# Mutating a nanobody against a transcriptional regulator

The target, a transcriptional regulator: MDVFEAVAEPSRRILLDALAGGEWTAGDLVATLPGLTQPTVSRHLRVLRDVGLVDVRPDAQRRIYALRAHGLAEIDQWIDPYRHFWNDHLDALERHLARTQTRHDIKDAE

The starting nanobody, numbered sequentially along its chain: QVQLVESGGGLVQVGGSLRLSCVVSGSFDGVGLLGWYRQAPGKRREMVADINPGGSALYAGSVKGRFTISRDNAKKTSYLQMNNVKPEDTGVYYCRLIYKEIYWGQGTQVTVSS

All structures and binding outcomes described here were predicted by computation rather than measured.

## 1. I102T

The CDR3 mutation I102T was predicted to strengthen binding. The starting nanobody could not be placed reliably on the target, whereas the mutant settled with T102 hydrogen-bonded to target D17. Threonine keeps the branched shape of isoleucine but adds a hydroxyl, which probably made it a better neighbour for a carboxylate. This mutant became the parent, the best design so far and the basis for further mutations.

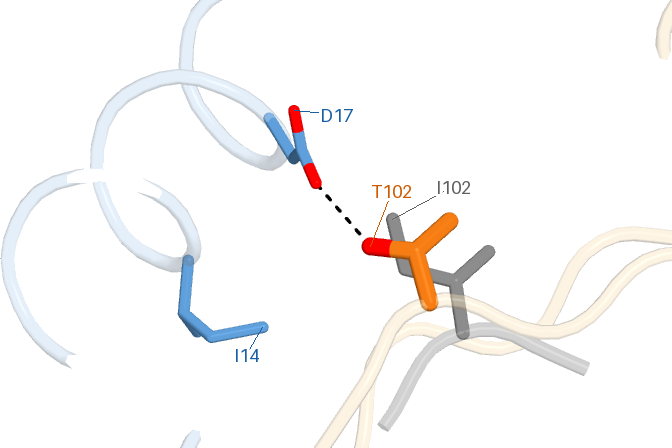
I102T beside target I14 and D17, with the old side chain in gray, the new one in orange and target residues in blue. Throughout, dashed lines are the polar contacts of just the one model drawn; a bond that most other predictions lack is treated as absent in the text.

## 2. G32H

In CDR1, G32H was predicted to diminish binding sharply. The backbone of the parent's G32 had formed a hydrogen bond with that of target T32, but the histidine mutant had no dependable binding mode. Glycine lets two main chains approach closely, and a bulky side chain may have prevented this. The parent was kept.

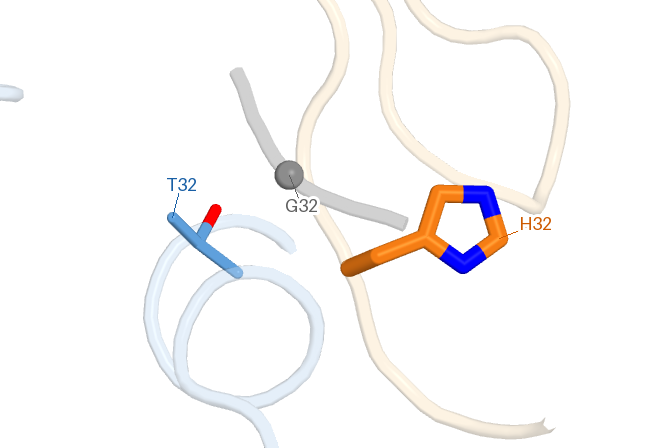
G32H shown with target T32.

## 3. L58I

The CDR2 mutation L58I left predicted binding about the same. Leucine had rested against target G22 and W24, and isoleucine did likewise. The two are equal in size and differ in branching, a distinction this patch apparently tolerated. Leucine stayed in the parent.

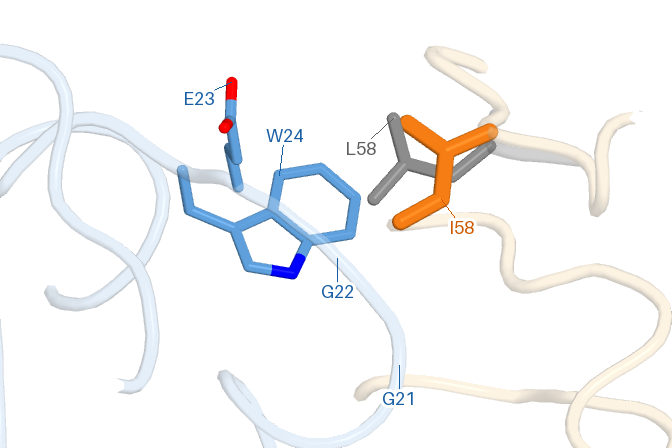
L58I alongside target G21, G22, E23 and W24.

## 4. N52Q

Lengthening a CDR2 amide with N52Q had no clear effect on predicted binding and was not adopted. N52 had lain against target W24 and T32, while Q52 met W24 and D28 and hydrogen-bonded to the D28 backbone.

Elsewhere, binder V31, D50 and I98 gained contacts with target A31, W24 and T32, respectively. However, binder G32 and P53 lost their hold on target T32, and I98 left target I14. The gains and losses may have cancelled out.

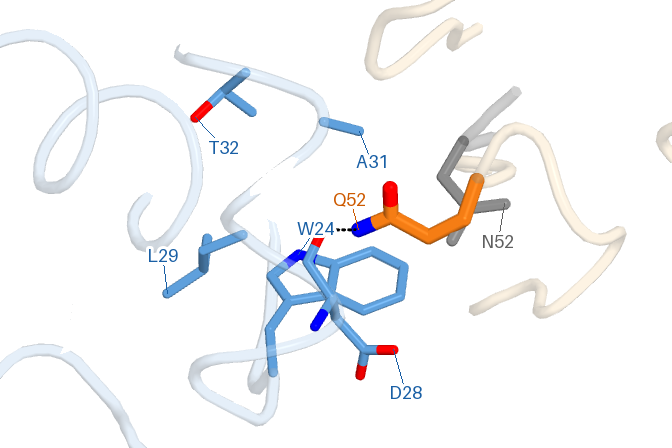
N52Q among target W24, D28, L29, A31 and T32.

## 5. I98D

I98D, in CDR3, was predicted to weaken binding greatly. The isoleucine had nestled among target I14, D17, A18 and L33, and with aspartate no convincing complex emerged. A likely reason is that the mutation put a negative charge into a mostly nonpolar patch, beside the already acidic D17. The parent kept I98.

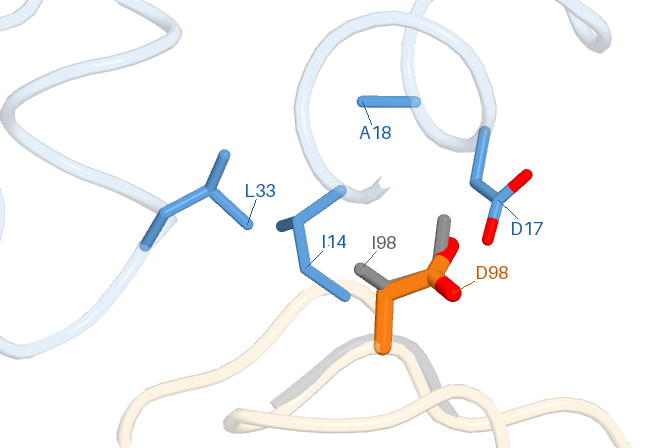
I98D laid onto the parent's pose, with target I14, D17, A18 and L33.

## 6. P53S

The CDR2 mutation P53S was predicted to diminish binding and was dropped. Proline had leaned on target T32, whereas the serine mutant's placement was uncertain. Proline both offers a nonpolar ring and restricts its own backbone, so a flexible, polar serine may have cost the loop some contact and some shape.

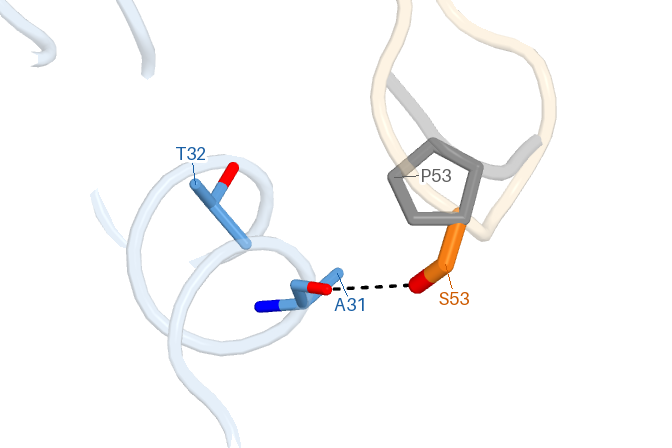
P53S near target A31 and T32.

## 7. T102H

Back in CDR3, T102H was predicted to weaken binding. The parent's threonine had hydrogen-bonded to target D17, and the mutant no longer docked in a well-defined way. Histidine can also donate a hydrogen bond, but its larger ring probably could not present the donor in the same place. Threonine was retained.

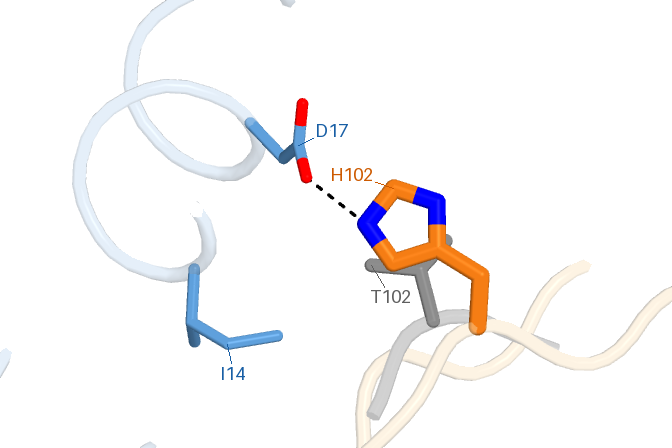
T102H next to target I14 and D17.

## 8. P53F

Placing an aromatic ring in CDR2 with P53F was predicted to diminish binding severely, so proline stayed. Where P53 had contacted target T32, the mutant gave no trustworthy interface. Since both serine and phenylalanine fared worse, the position seemed to depend on proline's compact, constrained shape more than on hydrophobicity alone.

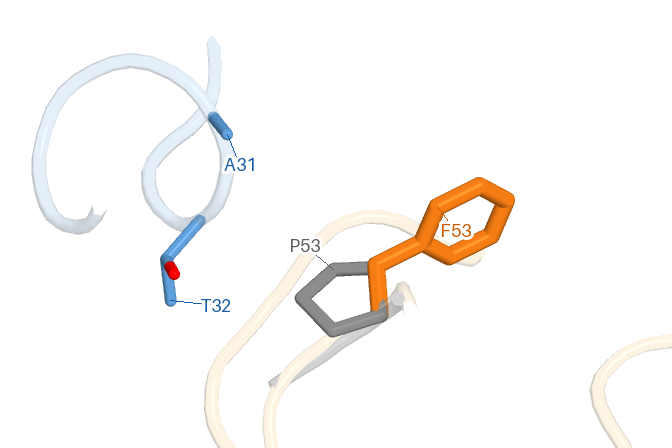
P53F superimposed on the parent's pose, with target A31 and T32.

## 9. Y99V

Y99V, in CDR3, was predicted to weaken binding and was set aside. Valine still touched target P34, as tyrosine had, and binder R96 even gained a hydrogen bond to the backbone of target D17. The contacts alone did not explain the decline, although a flat aromatic ring may cover a proline better than valine can.

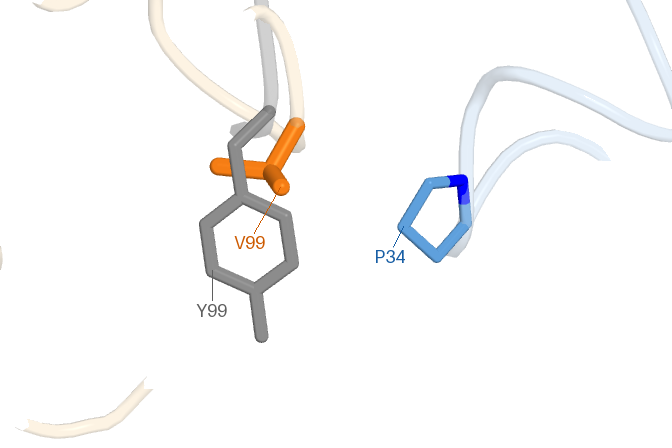
Y99V shown with target P34.

## 10. R96S

The CDR3 mutation R96S was predicted to weaken binding substantially. Arginine had only grazed target D17, yet the serine mutant could not be positioned with confidence. So slight a contact hardly accounted for the result. The positive charge may have complemented D17, or the long side chain may have supported the loop. R96 remained.

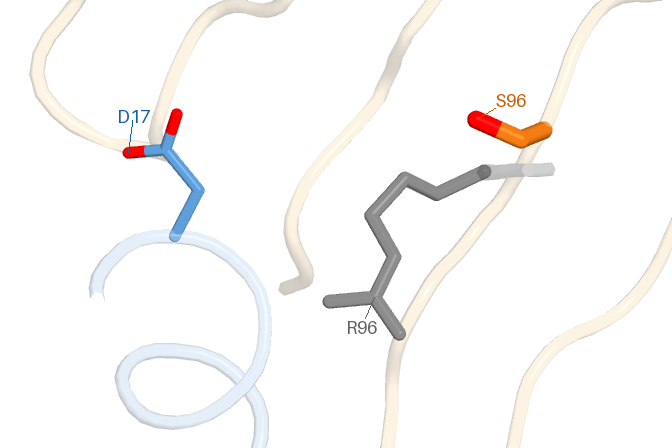
R96S beside target D17.

## 11. D50H and I98Y

Combining D50H in CDR2 with I98Y in CDR3 was predicted to diminish binding greatly. In the parent, D50 had just brushed target G21 and W24, while I98 sat against target I14, D17, A18 and L33. The double mutant found no reliable fit. Tyrosine may have been too large for that patch, but neither mutation was tested alone, and neither was kept.

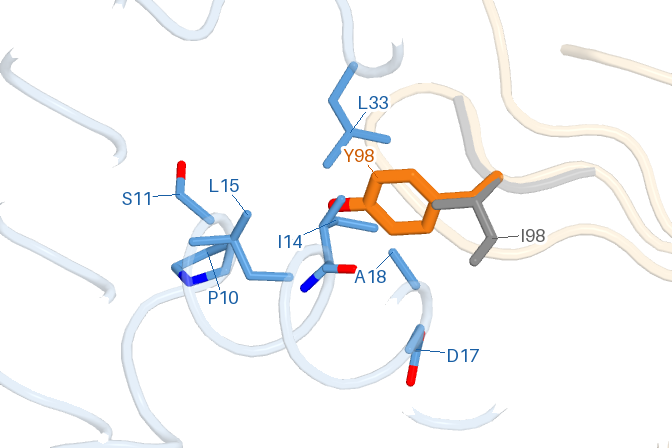
I98Y laid onto the parent's pose, with surrounding target residues including I14, D17, A18 and L33.

## 12. V31A and K100G

Together, V31A in CDR1 and K100G in CDR3 were predicted to boost binding greatly. Binder V31 had skimmed target A31, T32 and P34, and the alanine kept only a faint contact with target A31. K100 had scarcely reached target I14 and P34, whereas G100 formed a main-chain hydrogen bond with the backbone of target T32.

The nanobody also shifted. Its D50 settled against target W24, and N52 met target D28 and hydrogen-bonded to it. Binder G32 and P53 lost their contacts with target T32, and I98 moved off target I14. Trimming side chains that contributed little may have allowed a closer fit, though the gain could not be assigned to either mutation. The double mutant became the parent.

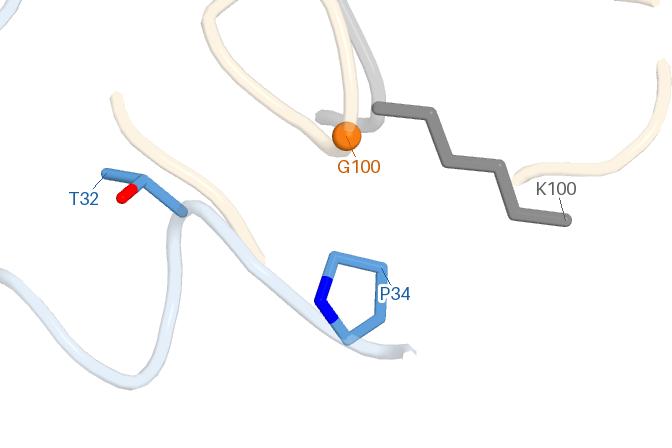
K100G with target T32 and P34.

## 13. L58I and E101R

Pairing L58I in CDR2 with E101R in CDR3 left predicted binding essentially unchanged. Isoleucine again preserved the contacts with target G22 and W24, and arginine, like glutamate, made only glancing contact with target I14. That even a charge reversal passed unnoticed suggested that position 101 lay at the edge of the interface. Neither mutation was carried forward.

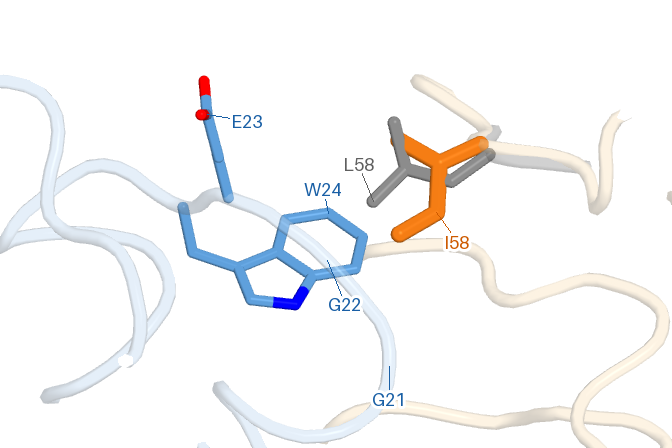
L58I beside target G21, G22, E23 and W24.

## 14. G32F and I98Y

G32F in CDR1 and I98Y in CDR3 were jointly predicted to weaken binding drastically. In the shifted parent, G32 shared a backbone hydrogen bond with target A31, and I98 lay against target D17, A18 and T32. The mutant had no credible docked arrangement and was discarded. Either ring could have crowded the interface, and their effects could not be separated.

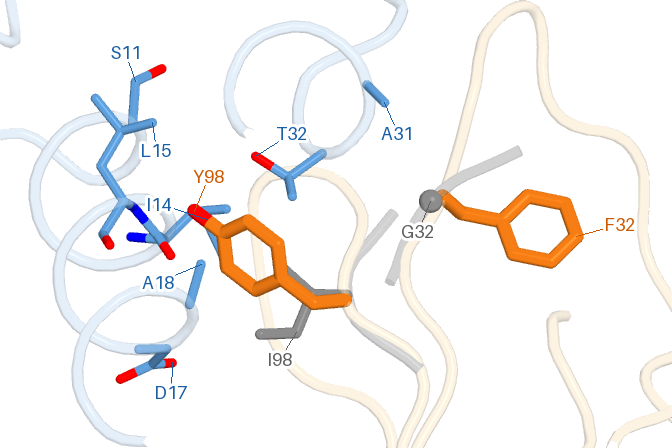
I98Y and G32F overlaid on the parent's pose, with target residues including I14, D17, A18, A31 and T32.

## 15. N52A

Shortening a CDR2 side chain with N52A was predicted to strengthen binding. Asparagine had touched target W24 and D28 and hydrogen-bonded to D28. Alanine gave up that bond but kept both neighbours. A polar group must shed water to enter an interface, and the hydrogen bond may not have repaid this cost, which would also fit the earlier lack of gain from glutamine. This mutant became the parent.

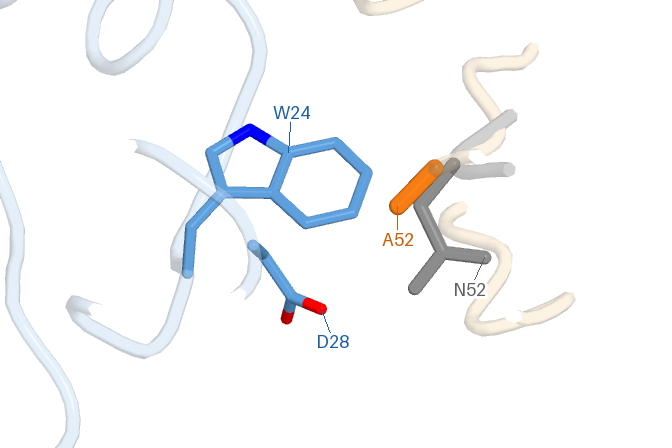
N52A next to target W24 and D28.

## 16. E101A

The CDR3 mutation E101A made little difference to predicted binding. Glutamate and alanine both only brushed target I14. Acidic, basic and small neutral residues had now all been tolerated at this position, suggesting that its side chain contributed little. The parent kept E101.

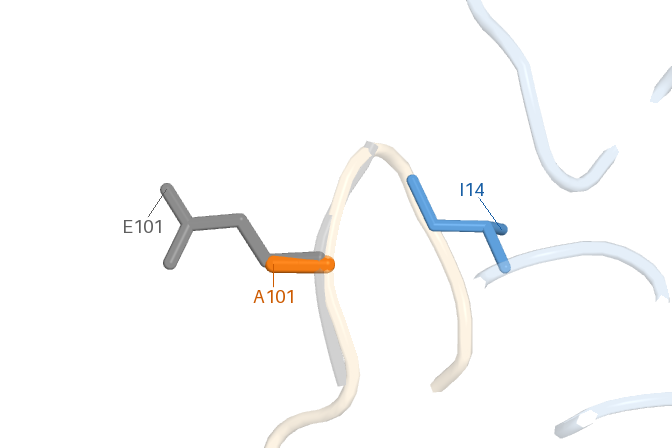
E101A shown with target I14.

## 17. D50N and I98F

D50N in CDR2, combined with I98F in CDR3, was predicted to diminish binding sharply. N50 stayed against target W24, as D50 had. F98 kept isoleucine's contacts with target D17, A18 and T32 and added target I14 and L33. Binder S56 and R96 also gained hydrogen bonds, to target R62 and the D17 backbone respectively.

On the other hand, binder G32 lost its backbone bond to target A31, P53 left that same residue, and binder L33 parted from target A18. The larger ring may have pushed these neighbours away, although D50N could also have been responsible. Despite its new contacts, the mutant was not kept.

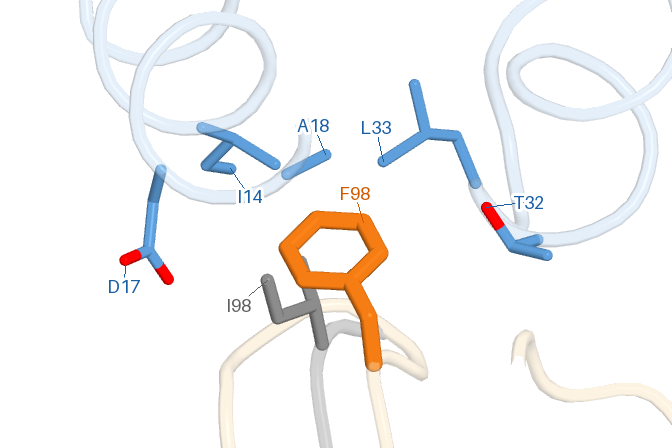
I98F among target I14, D17, A18, T32 and L33.

## 18. G32P

In CDR1, G32P was predicted to weaken binding greatly. Glycine's backbone hydrogen bond with target A31 gave way to a marginal contact. Proline has no amide hydrogen and cannot adopt many of glycine's conformations, either of which could have broken the pairing. Taken with G32H, this suggested a need for glycine's small size and freedom, and G32 stayed.

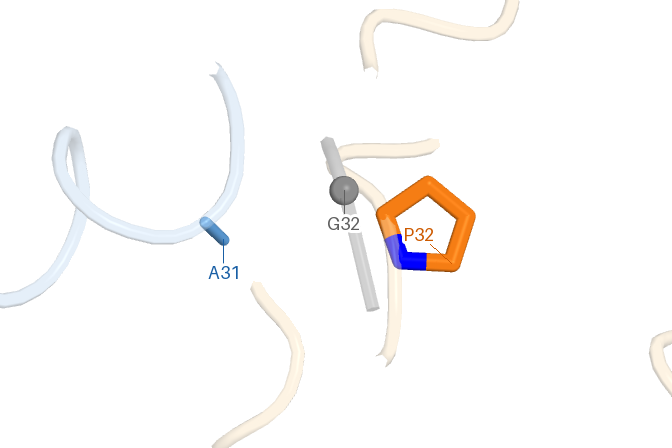
G32P beside target A31.

## 19. Y99F

Removing a CDR3 hydroxyl with Y99F left predicted binding about level with the parent, which was retained. Phenylalanine rested on target P34 just as tyrosine had. Alongside the decline with valine in an earlier parent, this implied that the aromatic ring mattered and the hydroxyl was dispensable.

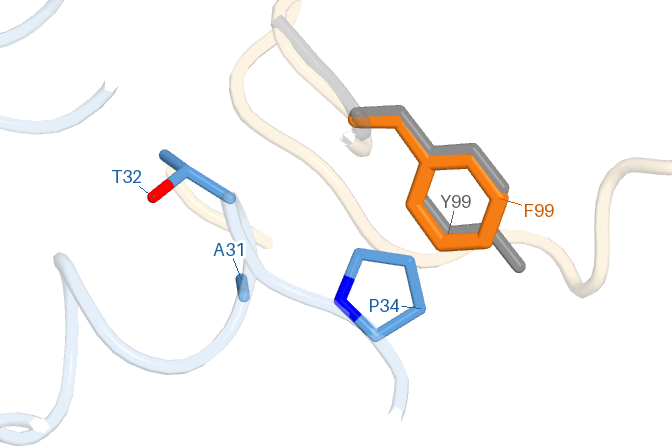
Y99F with target A31, T32 and P34.

## The final design

The best design was the mutant from trial 15, which carried V31A, N52A, K100G and I102T. Together these mutations were predicted to boost binding greatly over the starting nanobody, and the interface was modelled with confidence.

Its sequence: QVQLVESGGGLVQVGGSLRLSCVVSGSFDGAGLLGWYRQAPGKRREMVADIAPGGSALYAGSVKGRFTISRDNAKKTSYLQMNNVKPEDTGVYYCRLIYGETYWGQGTQVTVSS

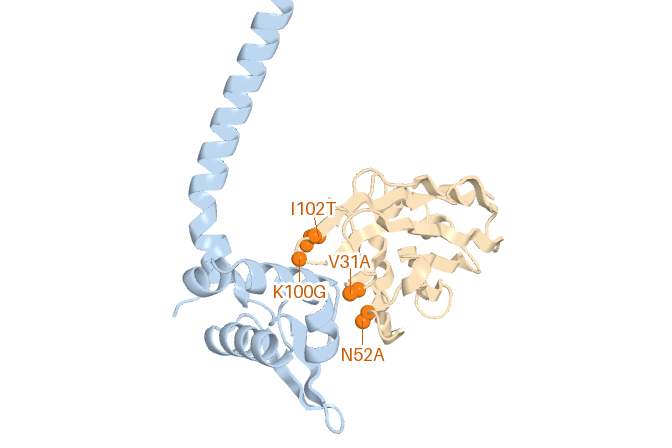
The whole final complex, with the target in pale blue, the binder in pale orange and side chains that differ from the start as orange spheres.

## What this target wants from a binder

The predictions favored a close fit made with compact residues and backbone hydrogen bonds. Binder G32 and G100 paired with the main chain of target A31 and T32, respectively, although the benefit of G100 was seen only together with alanine at binder position 31. Threonine at 102 supplied a small hydrogen-bond donor for target D17, and alanine suited position 52, against target W24 and D28.

Around these, the models favored isoleucine at 98 against target D17, A18 and T32, proline at 53 against target A31, and an aromatic ring at 99 over target P34. Arginine at 96 was worth keeping despite its slight contact. Binder L33, D50 and L58 gathered around target W24, and framework M47 lay against target G21. Position 58 accepted leucine or isoleucine, and 101 tolerated varied charge.

The predictions argued against replacing binder G32 or P53, putting histidine at 102, or placing an acid at 98. Every mutant with an aromatic residue at 98 also fared much worse, though each carried a second mutation. On this surface, extra bulk or an added hydrogen bond did not reliably strengthen predicted binding, and every mutation carried forward made a side chain smaller.